The target is the bacterial transcriptional regulator BlaI: MFSPLEAEVMRVIWRKGSATVREVWLALRDDGKRLAYTTVMTVMVRLHEKGLLRRVKEGKGYRYFPTQPHETLLRRFAMAVVDRLVAVFGEPAVSYLAEIVAERRRR

The starting binder is a nanobody: QVQLQESGGGLVQAGGSLRLSCAASGNISSIFEMGWYRQAPGKEREFVAGIFDDKTSYADSVKGRFTISRDNAKNTVYLQMNSLKPEDTAVYYCAAWDYVRHYEYWGQGTQVTVSS

Computed backbone of the complex, before any changes:
Amino acid sequence: MFSPLEAEVMRVIWRKGSATVREVWLALRDDGKRLAYTTVMTVMVRLHEKGLLRRVKEGKGYRYFPTQPHETLLRRFAMAVVDRLVAVFGEPAVSYLAEIVAERRRR
Amino acid sequence: QVQLQESGGGLVQAGGSLRLSCAASGNISSIFEMGWYRQAPGKEREFVAGIFDDKTSYADSVKGRFTISRDNAKNTVYLQMNSLKPEDTAVYYCAAWDYVRHYEYWGQGTQVTVSS
């Protein structure tokens, strides 16, 4: 399960193909997120520890890569959200999500 | 198994160009990322350039001089290296990431030597 910031970091790295901590930090700033550099670094290390990023040495730091294609990661994230809703609210959560999705598609 | 075959290395004068090739063969259906790394004598191996899906990334030291590209029909990636400097002297390795097997395959490396 991704925190909101973890999800934003993953989207930035997917958009770029790979990124250093500095590159993610700058991209988030350009998106309007003013975060401490060390906060971004901590999140990227956590994503690496969770197996969602891999990394290679680049200069004094690391370049991070997604471990999975974007669609694969998106599917995993979506399934985790559904599973969490079911865990909290039961199977009716699935029916409500299906209705909401159908409504969005009709617009 | 995946095999990576590198070619294109050699000796070149500063300011010159080389084009490296890396052909992937074998069980390649889940190879999603390919890239180039280099290792100079006495240094750690470092990232040079990569293609993940259709996105390209470059180390700062090579931006504007090197271009990575891919021929999907041949399962081959290329590294066009222009404006070469003596600091680019290294063994260049092709690598491929298999996202299903969670495994990274490496070529044997090709020597690039840039003389003054």

We number each chain sequentially, without an antibody scheme, and residues are the binder's unless marked as the target's. All structures and outcomes here come from a prediction model, and real binding may differ.

The target site includes a helix end and loop from W14 to S18, strand residues between R54 and P66, and the stretch from T67 to T72. The nanobody meets the first patch with CDR2, the strands with framework residues and CDR1, and the third patch mainly with CDR3. Each step mutates the reference, our best design so far, which is initially the starting binder.

## Step 1: D53E+Y58N+Y99E

Relative to the reference, D53E+Y58N+Y99E sharply lowers predicted affinity. In the reference, D53 has no steady contact, Y58 makes a backbone hydrogen bond to target R63, and Y99 rests against target P69. The variant has no reliable pose, and we cannot tell which mutation is responsible.

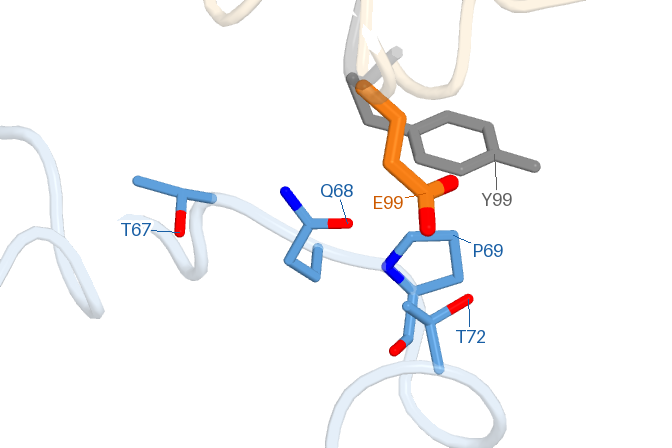
Y99E near target T67, Q68, P69 and T72, with the variant laid onto the reference pose, the old side chain gray, the new one orange and target residues blue. Each close-up shows one of several predicted models, with close polar atoms joined by dashes; the text goes by what most predictions agree on, which may be fewer bonds.

## Step 2: W97I

The W97I variant shows much poorer predicted binding. W97, in CDR3, lies against target R54 and T67 and hydrogen-bonds to the latter's backbone. With isoleucine, the model cannot place the binder confidently. Hydrophobicity alone seems insufficient: isoleucine has neither the broad ring nor its hydrogen-bond donor.

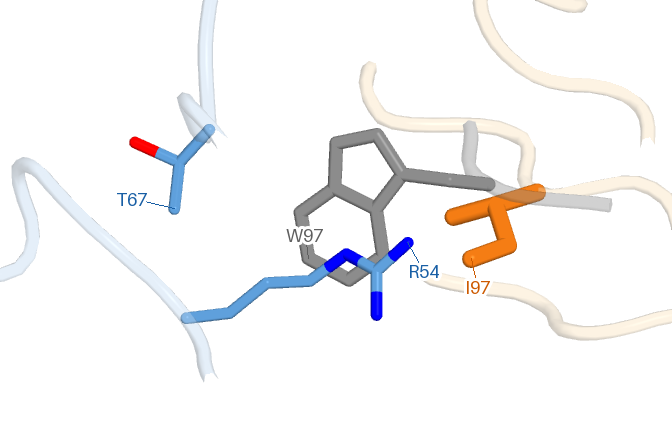
W97I beside target R54 and T67.

## Step 3: K55R+T56I+S57H

With K55R+T56I+S57H, modelled recognition of the target is far poorer. These CDR2 residues face the first patch: K55 lies along target R15 to G17, T56 grazes target K16, and S57 hydrogen-bonds to target K16 and S18. No dependable pose emerges. Histidine may crowd the space that suits serine, but that mutation is not tested alone.

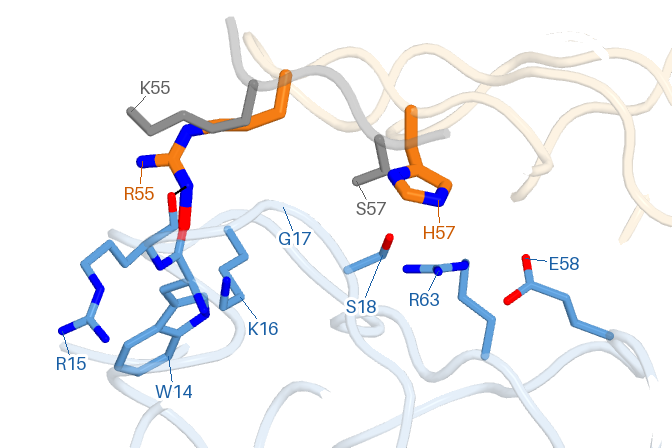
S57H and K55R with target W14 to S18, E58 and R63.

## Step 4: Y99M

Y99M brings a steep drop in predicted affinity. The tyrosine covers target P69, and with methionine the docking becomes uncertain. Aromatic rings often stack well on proline, and a flexible chain may be a poor substitute.

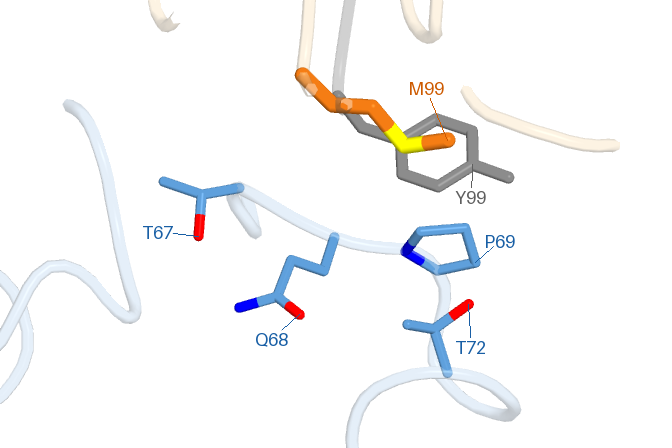
Y99M near target T67, Q68, P69 and T72.

## Step 5: Y99L

The Y99L variant also shows much weaker computed binding. Leucine offers target P69 a branched hydrophobic group in place of the ring, and again no convincing pose results. This suggests that shape matters here.

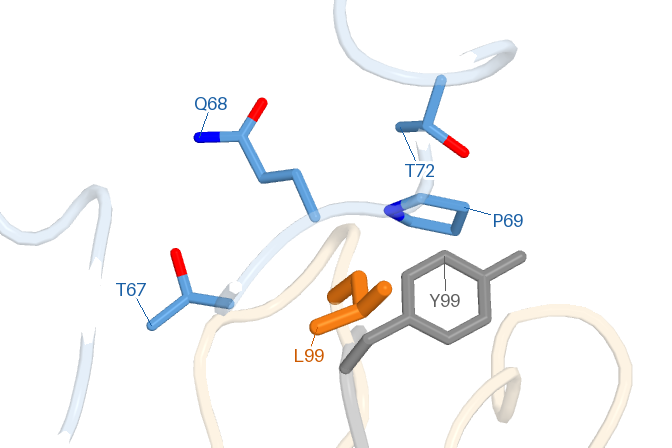
Y99L near target T67, Q68, P69 and T72.

## Step 6: E33Q+T56R+E104N

In the E33Q+T56R+E104N variant, predicted recognition is better. Both glutamates form salt bridges with target R54 in the reference. Q33, in CDR1, hydrogen-bonds to that arginine instead, stays against target F65, and adds a hydrogen bond to the backbone of target P66. Its amide can donate a hydrogen, which a carboxylate cannot. Neither R56 nor N104 makes steady contact.

Elsewhere, F47 gains a backbone hydrogen bond with target K57, while E44 loses its salt bridge to that lysine. Q33 is a plausible source of the gain, but the credit belongs to the trio, which we carry forward as the new reference.

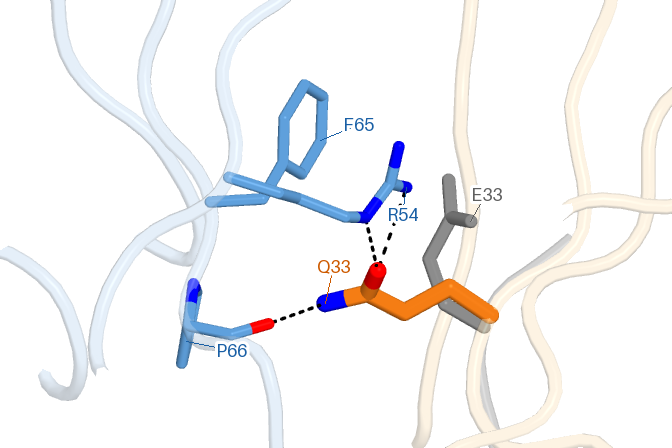
E33Q with target R54, F65 and P66.

## Step 7: F32Y+S57N+Y99G

Against this new baseline, F32Y+S57N+Y99G greatly lowers expected affinity. Y32 covers target T67 to P69 as the phenylalanine does, and N57 keeps the hydrogen bond to target S18 while adding backbone bonds nearby. G99, however, only brushes target T67 and Q68, giving up the tyrosine's packing against target P69 and T72. The missing ring is a likely culprit, though the other mutations may contribute.

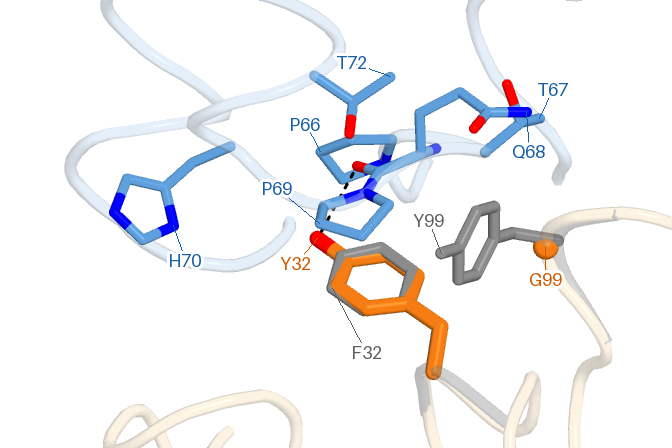
F32Y and Y99G with target P66 to H70 and T72.

## Step 8: Y99R

The Y99R variant shows poorer predicted binding. Arginine still lies against target P69 and makes a backbone hydrogen bond to target Q68, but it loses target T72. Further away, E44 regains its salt bridge and F47 loses its backbone bond. The added polar contacts apparently do not make up for these losses.

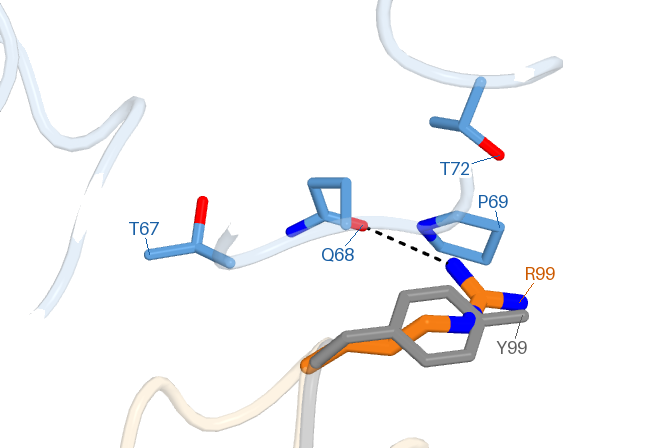
Y99R near target T67, Q68, P69 and T72.

## Step 9: F52Q

With F52Q, modelled recognition improves. The CDR2 phenylalanine presses against target G17 and P66, whereas glutamine only skims them. Meanwhile, F32 reaches target P66 and E44 recovers its salt bridge with target K57. Perhaps removing the ring lets the surrounding interface settle. This variant becomes the reference.

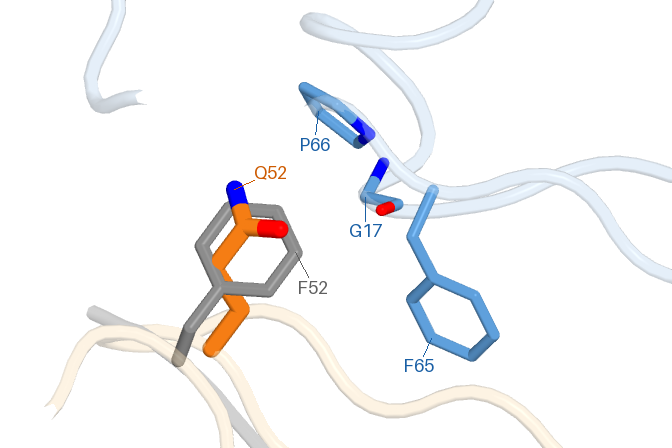
F52Q near target G17, F65 and P66.

## Step 10: Y99L

On this background, Y99L strongly lowers predicted affinity. This time we have a pose to inspect: leucine touches target P69 but misses target T72, whereas tyrosine spans both. Framework contacts with target K57, E58 and G59 also disappear, suggesting that the ring helps seat the whole nanobody.

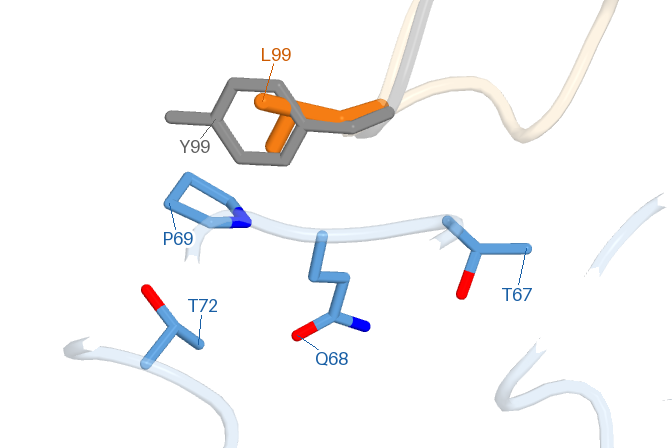
Y99L with target T67, Q68, P69 and T72.

## Step 11: K55H+S57D+W97V

The K55H+S57D+W97V variant shows far poorer computed binding. It replaces the lysine along target R15 to G17, the serine bonded to target S18, and the tryptophan on target R54 and T67. No trustworthy pose remains. Judging from W97I, valine could be enough to explain this, so we learn little about the other two mutations.

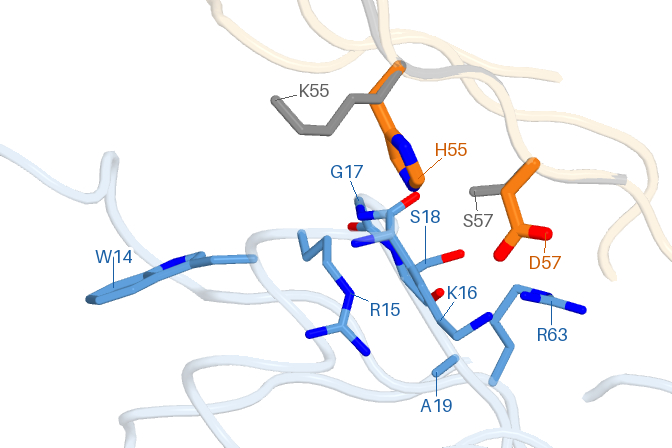
S57D and K55H with target W14 to A19 and R63, the variant laid onto the reference pose.

## Step 12: Q33M+W97G+N104Y

In the Q33M+W97G+N104Y variant, predicted recognition is poorer. M33 keeps contact with target F65 but loses glutamine's hydrogen bonds to target R54 and P66. G97 gives up the tryptophan's contacts and only grazes target V56, against which Y104 now packs. The binder adopts a different pose, so these contacts reflect a rearrangement as well as local chemistry.

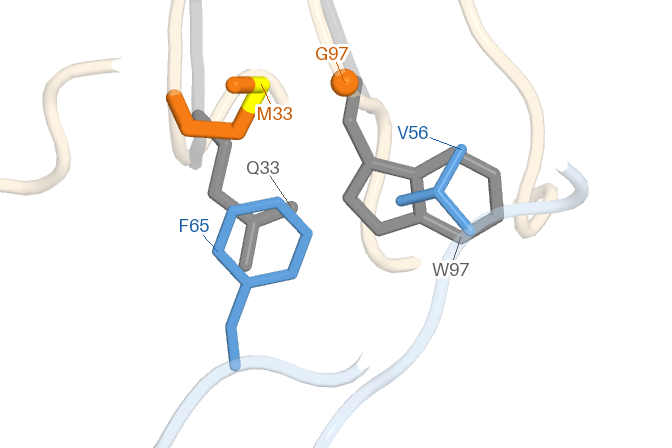
Q33M and W97G with target V56 and F65, the old binder laid onto the new pose.

## Step 13: K55G

K55G keeps predicted affinity near baseline. Glycine loses most of the lysine's contact with target R15 to G17, and some framework contacts go too. In exchange, Q52 hydrogen-bonds to the backbone of target W14, and R56 forms a backbone bond with target K16. The loop seems able to compensate, but without a gain the reference keeps K55.

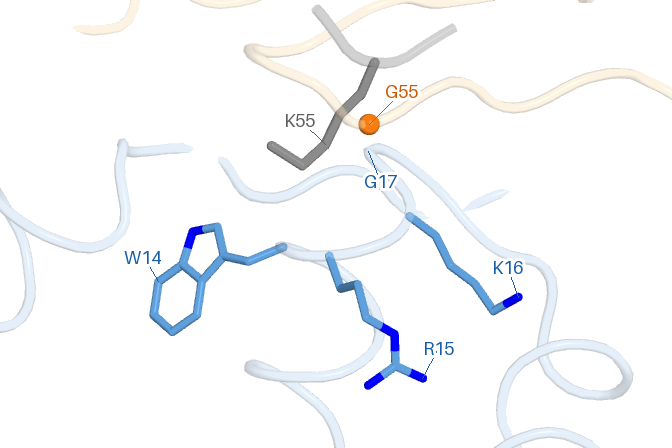
K55G beside target W14 to G17.

## Step 14: Q33W+K55Y+Y99Q

The Q33W+K55Y+Y99Q variant shows much weaker expected binding. Bulky rings replace the glutamine bonded to target R54 and P66 and the lysine beside target R15 to G17, while the ring on target P69 and T72 is removed. The model settles on no clear pose, and the causes cannot be separated.

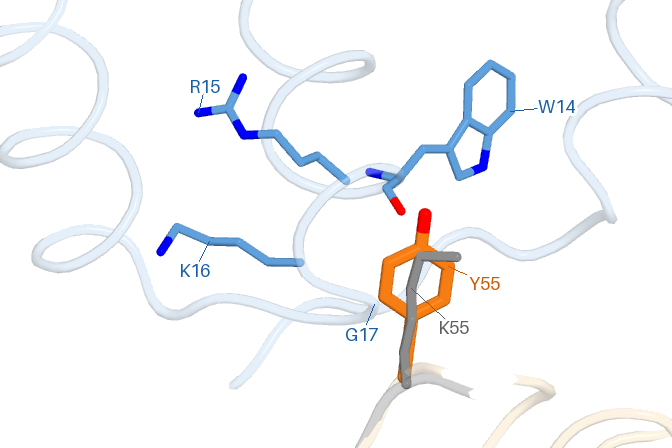
K55Y beside target W14 to G17, with the variant laid onto the reference pose.

## Step 15: Q52Y

With Q52Y, modelled recognition is poorer. Tyrosine packs against target G17, which glutamine only skims, while E46 loses its hydrogen bond to the backbone of target G59. Together with F52Q, this suggests that an aromatic ring here interferes with the wider fit.

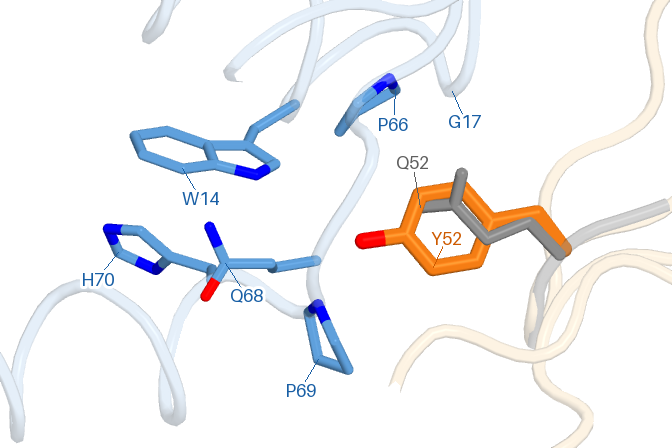
Q52Y with target W14, G17, P66 and Q68 to H70.

## Step 16: Y58L

Y58L leaves predicted affinity about at baseline. Y58, in CDR2, bonds to target R63 through its backbone, whereas L58 makes only glancing contact. Neither the ring nor that bond appears essential, and the reference stays as it is.

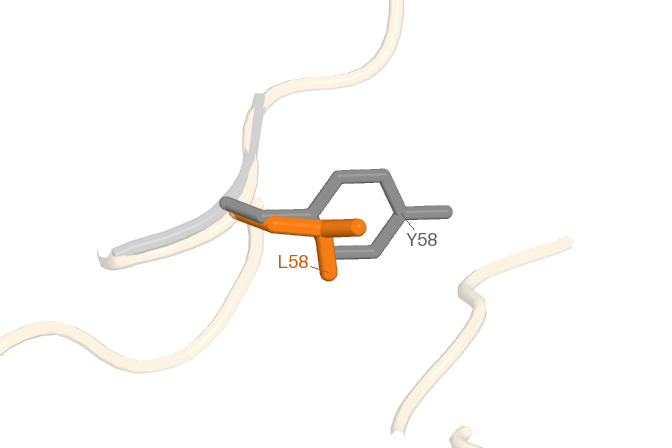
Y58L, with no target residue close enough to be drawn.

## The resulting design

The best design overall comes from step 9 and carries E33Q+F52Q+T56R+E104N. Its predicted binding is far better than the starting binder's, although confidence in the interface is only moderate.

Its sequence is: QVQLQESGGGLVQAGGSLRLSCAASGNISSIFQMGWYRQAPGKEREFVAGIQDDKRSYADSVKGRFTISRDNAKNTVYLQMNSLKPEDTAVYYCAAWDYVRHYNYWGQGTQVTVSS

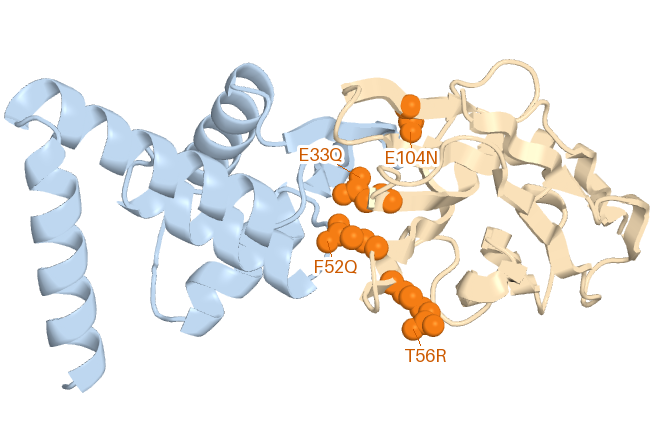
The whole complex, with the target pale blue, the binder pale orange and side chains that differ from the start as orange spheres.

## What this target wants

The predictions favor two aromatic anchors in CDR3: tryptophan at 97, to cover target R54 and bond to the backbone of target T67, and tyrosine at 99, to span target P69 and T72. Every variant that replaces either fares worse, including those with a hydrophobic substitute alone.

Around these anchors, the favored design uses glutamine at 33 to bridge target R54 and the backbone of target P66. It does without salt bridges to that arginine, though the evidence comes from a combined change. F32 along target P66 to P69, Y37 and F47 on the target strands, and S57 at target S18 also support the modelled interface, but none is tested singly.

At 52, the predictions prefer a light-touching glutamine to an aromatic ring, while 55 tolerates glycine and 58 tolerates leucine. They argue against removing either CDR3 ring, and against assuming that closer packing at one residue improves the whole interface.